User: The target is a response regulatory domain-containing protein from Betaproteobacteria.

Target sequence: MMDVEKILAETSNYADDATIASLPPLNVGDKTVFFTDDSVVARKQIQKTLEALGLKSMFATNGREAWQELQKVAARADVLHQPVKDYIQLILTDVEMPEMDGYVLTRNIKGDARFAGIPVLMHSSLSSDANQQMGRSVGVDEYVPKFEPLKLAEVLSRLLSASNPA

Starting binder: SERERFDALLARALIAFRNWDGEDDITPADVALFKEFIRGADANVEGFGHGTAKAIRELAAILSYRIDQQERRERAAQ

Predicted structure:
Amino acid sequence: MMDVEKILAETSNYADDATIASLPPLNVGDKTVFFTDDSVVARKQIQKTLEALGLKSMFATNGREAWQELQKVAARADVLHQPVKDYIQLILTDVEMPEMDGYVLTRNIKGDARFAGIPVLMHSSLSSDANQQMGRSVGVDEYVPKFEPLKLAEVLSRLLSASNPA
Amino acid sequence: SERERFDALLARALIAFRNWDGEDDITPADVALFKEFIRGADANVEGFGHGTAKAIRELAAILSYRIDQQERRERAAQ
Repeated sequence: MMDVEKILAETSNYADDATIASLPPLNVGDKTVFFTDDSVVARKQIQKTLEALGLKSMFATNGREAWQELQKVAARADVLHQPVKDYIQLILTDVEMPEMDGYVLTRNIKGDARFAGIPVLMHSSLSSDANQQMGRSVGVDEYVPKFEPLKLAEVLSRLLSASNPA
Repeated sequence: SERERFDALLARALIAFRNWDGEDDITPADVALFKEFIRGADANVEGFGHGTAKAIRELAAILSYRIDQQERRERAAQ
């Protein structure tokens, strides 16, 4: 039986590099997106899309690691007497991840005042009514379909422009 | 069974996906195959472990996006 994970990880034909290369950079200043996804394929496409848009990024490979890294950023921001939103302007998370899924991660973020004002986007491969209902209950700001760089760019442009009123 | 049918469909889709260069248009036969795979993925993904299920959903999402882009381009060319 063919190994789906291995086949996806070994190919580059998923990336839609031509569309990504055509993305105009966002004119929103120096912004950093924190993203987390346990899929190598998903992380590669996110990173390519963010780079094409002129955005900096940090990443984690699962929800537990993501929450640990976010807490480290918050602790450092506290020492420097600065809000976390000066360092991370948007968080993009996958739904299904080992250790801590995107909903638990979102609940943790939204329940911590240090992350107030930072949008949390849920990055989904397939939609379900249960996932959307759960997202609303934990405070997900928006859902964005995975592997659609134009849609990700559109949402990032809107949300990062709103958070940077020049 | 439904699972055996989906396993065969997945194997066919993976072969076609691996043979596709990612740049040329998807052939009409492969578009039909991929659409059948995409429709089946939601109903059958829970029969697999986490990593495999996630990879199946990601493949379905990738193919759905690329077919949509191709079909939009084809409509615009009419």

All structures and binding effects here are model predictions, so experiments might show otherwise.

The first step edits the binder with Ile15Leu+Arg57Tyr+Tyr65Leu. On the target, Ile15 touches Met2, Arg57 pairs with Glu96, and Tyr65 hydrogen-bonds to Asp16 while touching Glu148 and Pro149. Does this affect binding at all?

Expert: Yes, it's predicted to weaken it, so the starting design remains the parent. Leu15 keeps the target's Met2, Tyr57 rests on its Leu126, and Leu65 meets its Phe147 and Glu148. Losing the Glu96 salt bridge and the ring at 65 may both matter.

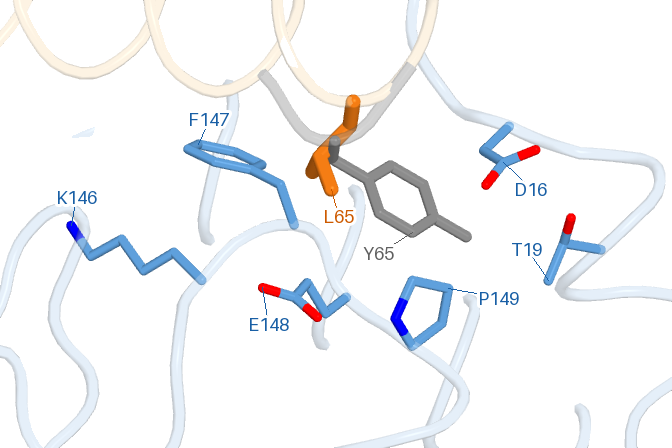
Tyr65Leu near target Asp16, Phe147, Glu148 and Pro149, with the old side chain gray, the new one orange and target residues blue. Dashes in these pictures mark polar contacts in a single prediction; a bond that most other predictions lack is treated as absent in the text.

User: Next is Phe17Tyr+Glu23Lys+Asp68Arg. Phe17, in the binder's first helix, touches target Leu8 and Asn13; the other two make no lasting contact. Is predicted binding better, or not?

Expert: Better, by prediction, and this becomes the parent. Tyr17 adds contact with target Ile7 and hydrogen bonds to Thr11 and the Tyr14 backbone. Arg68 forms a salt bridge with target Glu148, which aspartate would tend to repel. Lys23 stays clear. Either new interaction could explain the gain.

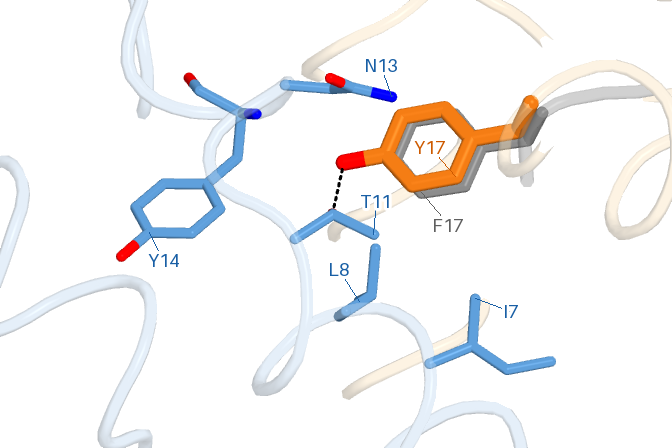
Phe17Tyr beside target Ile7, Leu8, Thr11, Asn13 and Tyr14.

User: Arg18 grazes target Met2 and Ile7, while Glu58, in the third helix, bonds with target Ser39 and Lys146 and touches Phe147. Is Arg18His+Glu58Asp likely to hurt the interaction?

Expert: Yes, it's predicted to. Asp58 keeps those partners, but His18 now hydrogen-bonds to target Thr11, and binder Tyr17 loses both Thr11 and Ile7. The histidine may be competing with the tyrosine.

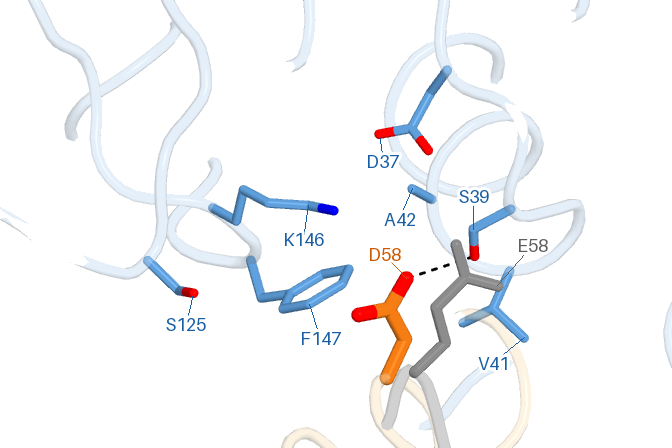
Glu58Asp among target Asp37, Ser39, Val41, Lys146 and Phe147.

User: Leu14 nestles against target Met2, Val4 and Ile7, Phe48 brushes Met1, and Arg68 pairs with Glu148. Is Leu14Ile+Phe48Leu+Arg68Ile worth synthesizing, going by predicted affinity?

Expert: No, it's predicted to bind worse. Ile14 and Leu48 keep the same neighbors, but Ile68 leaves the target, and binder Tyr17 loses its hold on target Asn13 and Tyr14. The missing salt bridge is a plausible cause.

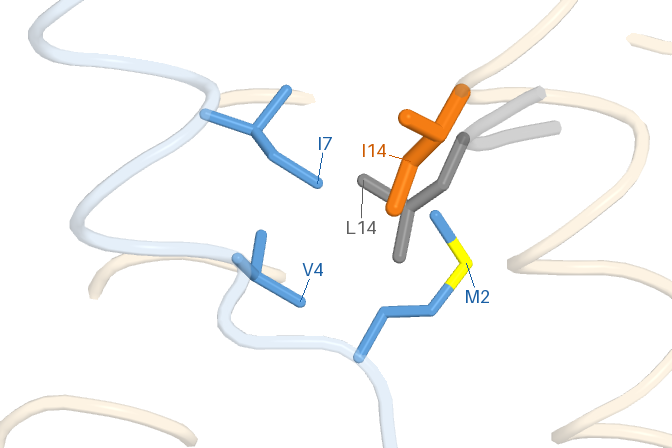
Leu14Ile against target Met2, Val4 and Ile7.

User: Would Leu14Val+Arg18Val+Tyr65Arg hurt how the binder sticks? Leu14 and Arg18 face the target's Met2 and Ile7, and Tyr65 lies against its Asp16, Phe147, Glu148 and Pro149.

Expert: Yes, it's predicted to hurt badly, and no reliable bound arrangement emerges. Valine may be too short at 14, and arginine may replace the ring at 65 poorly, but there are no contacts to check.

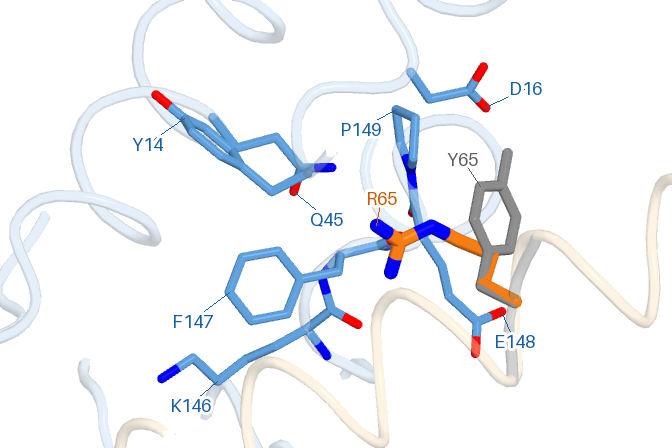
Tyr65Arg, laid onto the parent's pose, near target Asp16, Phe147, Glu148 and Pro149.

User: Loop residue Trp20 touches target Asn13 and hydrogen-bonds to it through the backbone, Asp21 skims Asn13, and Leu59 meets target Leu8. Does Trp20Phe+Asp21Glu+Leu59Phe give better computed affinity than the parent?

Expert: No, much poorer predicted affinity. Phe20 loses the target and Glu21 hardly reaches it. Phe59 keeps target Leu8, but binder Tyr17 loses Ile7, Leu8 and Thr11, so the bulkier residue at 59 may be crowding it out.

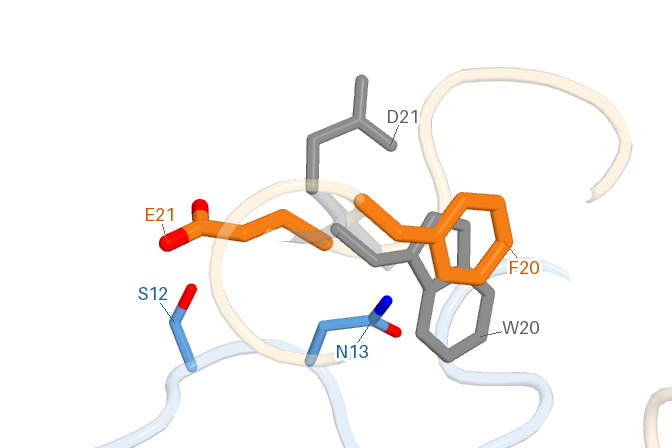
Trp20Phe and Asp21Glu near target Ser12 and Asn13.

User: Ala61 touches target Ser125, and Arg66 bonds to target Asp16 and the Asn13 backbone. Does Ala61Thr+Arg66His do anything to binding?

Expert: Yes, it's expected to weaken it. Thr61 meets target Phe147, His66 only brushes Ala15 and Asp16, and binder Tyr17 again loses Ile7 and Thr11. Shorter and mostly uncharged, histidine probably cannot stand in for arginine beside this acidic loop.

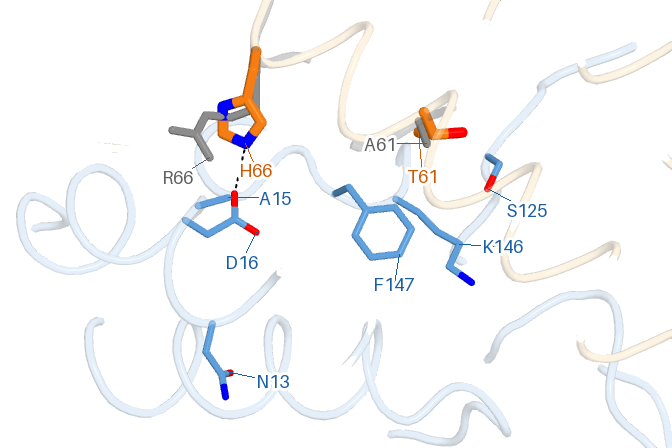
Ala61Thr and Arg66His with target Asn13, Asp16, Ser125 and Phe147.

User: Ala11 lightly touches target Met2, Ala55 sits against Val4 and Glu5, and Glu58 bonds with Ser39 and Lys146. Is modelled binding better after Ala11Leu+Ala55Leu+Glu58Leu?

Expert: No, the prediction is far worse, with no dependable pose. Leucine may not fit where the alanines approach the target, and it cannot make the polar bonds of Glu58.

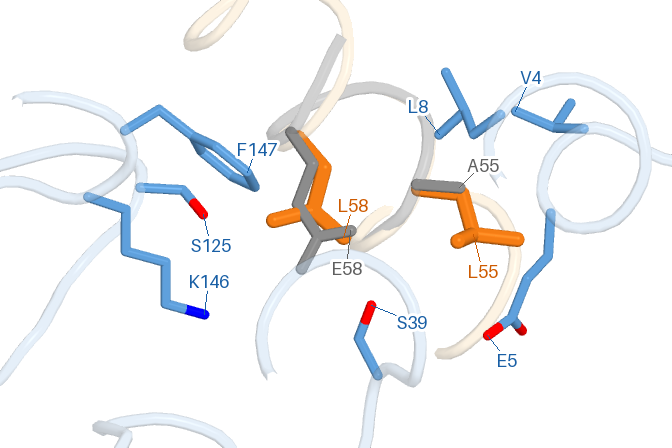
Ala55Leu and Glu58Leu near target Val4, Glu5, Ser39 and Lys146.

User: Leu10 rests on target Val4, Phe48 grazes Met1, and Arg66 holds Asp16 and Asn13. Is Leu10Glu+Phe48Ile+Arg66Ala likely to harm the interaction?

Expert: Yes, the predicted harm is severe, and the binder finds no convincing placement. A charge facing hydrophobic Val4 could be costly, as could removing the arginine's bonds.

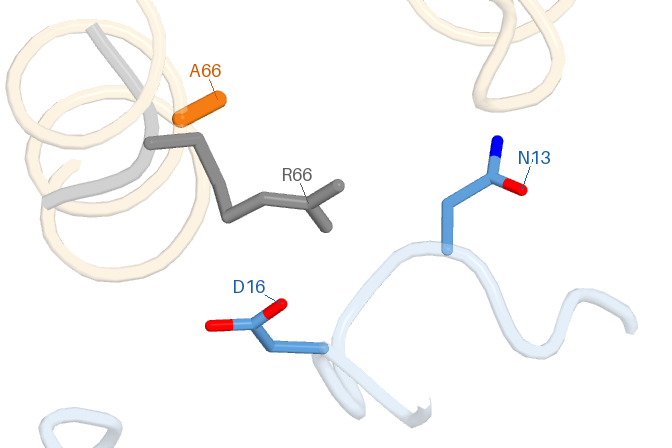
Arg66Ala, laid onto the parent's pose, near target Asn13 and Asp16.

User: Do the predictions make Leu14Tyr+Arg18Asp worth synthesizing? Leu14 sits among target Met2, Val4 and Ile7, with Arg18 at the edge of that patch.

Expert: No, it's expected to bind far worse, and its position on the target is uncertain. Tyrosine may overfill a site suited to leucine, and aspartate brings negative charge toward an already acidic target helix.

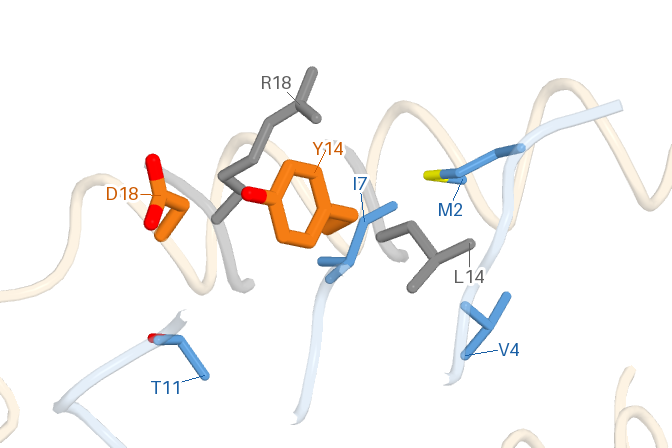
Leu14Tyr and Arg18Asp near target Met2, Val4, Ile7 and Thr11.

User: Leu59 contacts target Leu8, and Ala61 contacts Ser125. Would Leu59Phe+Ala61Val hurt binding?

Expert: Yes, it's predicted to hurt. Both keep their partners and Val61 adds target Phe147, but binder Tyr17 loses Ile7 and its bonds to Thr11 and Asn13. Extra bulk on the third helix may disturb how the first one sits.

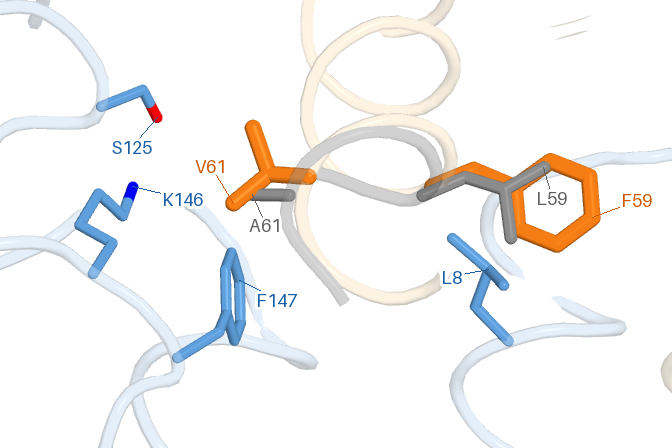
Leu59Phe and Ala61Val with target Leu8, Ser125 and Phe147.

User: Tyr65 hydrogen-bonds to target Asp16 and touches Phe147, Glu148 and Pro149, while Glu74 has no stable contact. Does Tyr65Phe+Glu74Gln beat the parent's modelled affinity?

Expert: Yes, predicted affinity is better, and both edits carry forward. Phe65 settles against target Asp17 and Pro149, binder Tyr17 and Trp20 now lie against target Tyr14, and Gln74 stays free. Since the leucine and arginine variants fared worse, the ring at 65 may matter more than its hydroxyl. Shedding negative charge near an acidic target could also help.

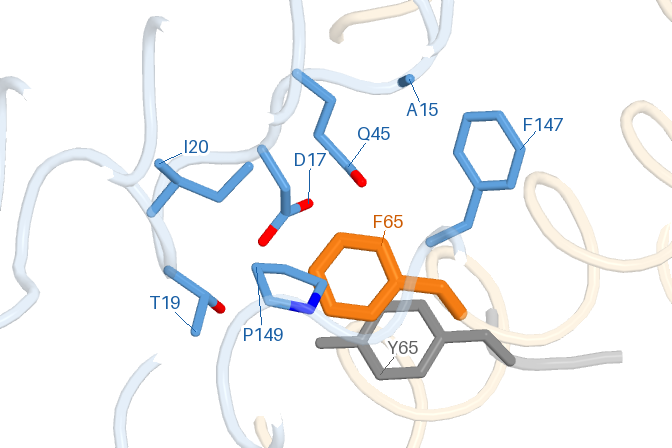
Tyr65Phe among target Asp17, Ile20, Phe147 and Pro149.

User: Neither Ala13 in the first helix nor Asp24 in the following loop holds on to the target. Does Ala13Thr+Asp24Thr affect binding at all?

Expert: Yes, it's predicted to strengthen it, making this the parent. Neither threonine engages the target. Binder Phe48, Lys54 and Arg66 gain contact with target Met1, Glu96 and Asp16 respectively, but the contacts don't reveal why.

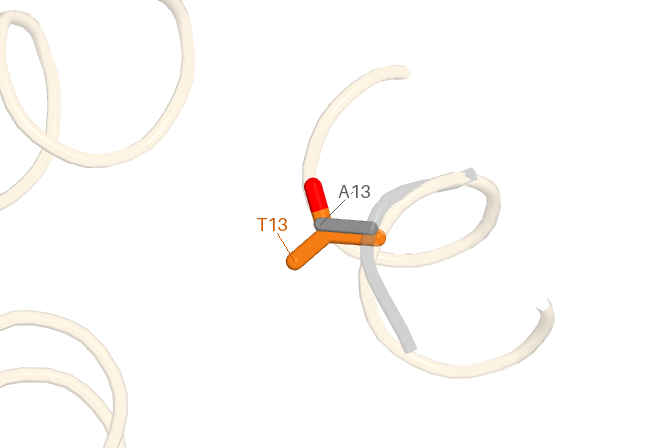
Ala13Thr, with no target residue close enough to draw.

User: Tyr17 lies against target Ile7, Leu8 and Tyr14 and hydrogen-bonds to Thr11, and Leu59 touches Leu8. Is computed binding better after Tyr17Ser+Leu59Phe, or not?

Expert: It's predicted to be much worse, and the binder shifts. Ser17 only skims target Asn13 and Tyr14, Phe59 moves to Tyr14, and binder Leu14 loses Met2 and Val4. The tyrosine probably anchors this region, though Leu59Phe also appears in other weakened variants.

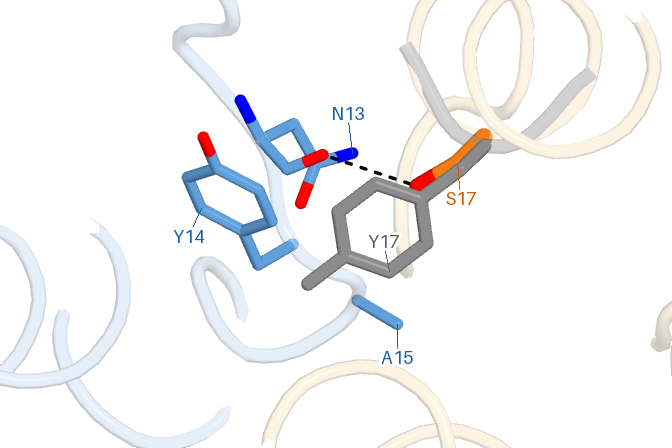
Tyr17Ser, with the parent laid onto the new pose, near target Asn13, Tyr14 and Ala15.

User: Thr27 in a loop and Ala29 in the second helix make no lasting target contact. Is Thr27Pro+Ala29Glu likely to hurt?

Expert: No, the interaction is expected to stay about the same, and the parent is kept. The new residues also stay off the target, which may explain the tolerance.

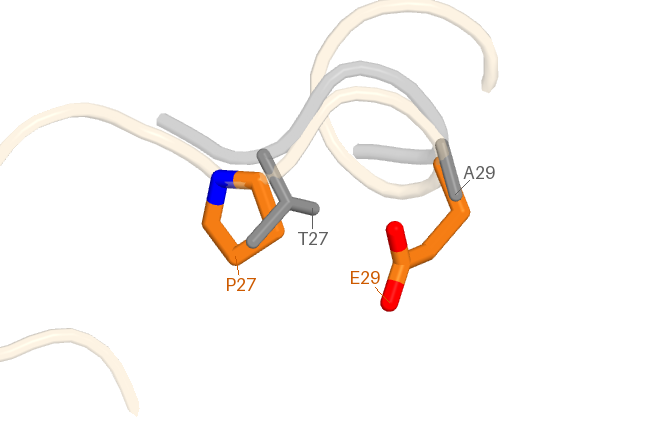
Thr27Pro and Ala29Glu, with no target residue near enough to draw.

User: Asp7 has no regular partner, and Ala11 brushes target Met2. Judging by predicted affinity, is Asp7Glu+Ala11Ser worth making?

Expert: No, it's predicted to bind less well. Glu7 reaches target Met1, and Ser11 still brushes Met2. Polar groups may suit these methionines poorly, but the contacts offer no clear explanation.

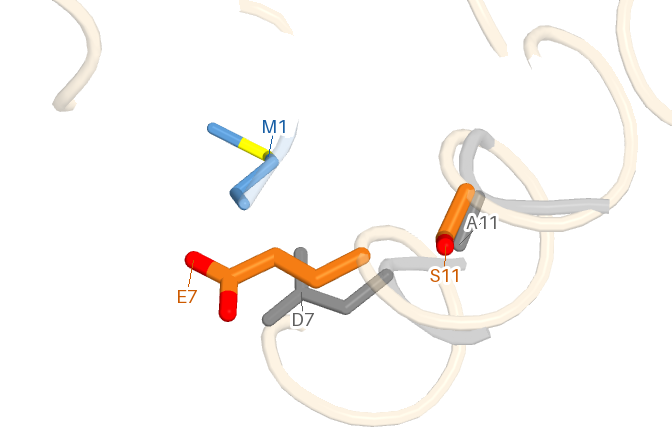
Asp7Glu and Ala11Ser near target Met1.

User: Ala61 now touches target Phe147, and Arg68 pairs with Glu148. Would Ala61Val+Arg68His hurt how the binder sticks?

Expert: Yes, a large loss is predicted. Val61 keeps Phe147, but His68 makes no lasting contact, and binder Ile62 and Phe65 lose target Val41 and Asp17 respectively. Both the lost salt bridge and crowding at 61 would fit earlier steps.

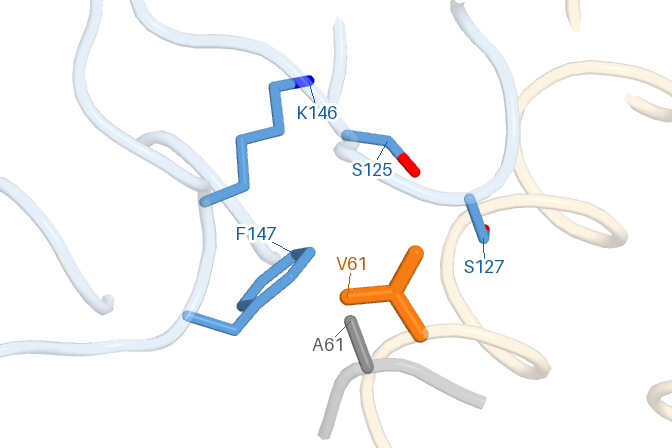
Ala61Val near target Ser125, Lys146 and Phe147.

User: Leu10 touches target Val4, and Arg57 pairs with Glu96 while leaning on Leu126. Does Leu10Ile+Arg57Ile improve on the parent's predicted affinity?

Expert: No, computed affinity is far poorer. Ile10 trades Val4 for target Met1, and Ile57 keeps only Leu126. Binder Arg18 also loses a salt bridge with target Glu10. As with tyrosine at 57, hydrophobic contact seems a poor substitute for pairing with Glu96.

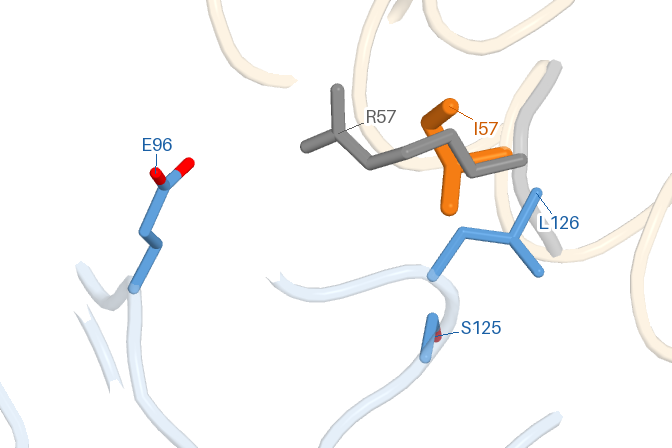
Arg57Ile beside target Glu96, Ser125 and Leu126.

User: Which design comes out best, and what does this target want?

Expert: The best carries Ala13Thr+Phe17Tyr+Glu23Lys+Asp24Thr+Tyr65Phe+Asp68Arg+Glu74Gln. It is predicted to bind far better than the start, with a confidently modelled interface.

Final binder: SERERFDALLARTLIAYRNWDGKTDITPADVALFKEFIRGADANVEGFGHGTAKAIRELAAILSFRIRQQERRQRAAQ

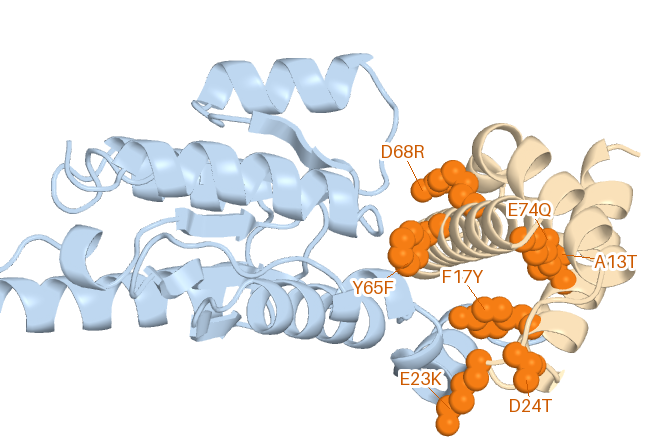
The final complex, with the target pale blue, the binder pale orange and side chains that differ from the start as orange spheres.

Every step combines edits, so preferences at single positions are inferences. Against the target's Met2, Val4, Ile7 and Leu8, the predictions favor leucines at binder positions 10, 14 and 59 and a small alanine at 55. They favor Tyr17, offering both a ring and a hydrogen bond to target Thr11, and Trp20 against target Tyr14. Binder Ala61 and Ile62 cover target Phe147, and Phe65 covers Pro149.

The target's acidic residues appear to want long, positive side chains: binder Lys54 for Asp38 and Asp94, Arg57 for Glu96, Arg66 for the Asp16 and Asp17 loop, and Arg68 for Glu148. Binder Glu58 supplies the opposite charge for target Lys146.

The predictions argue against replacing those arginines, enlarging 55, 59 or 61, swapping the leucines at 10 and 14, or removing the rings at 17 and 65. Positions 27 and 29, away from the interface, appear freer to vary.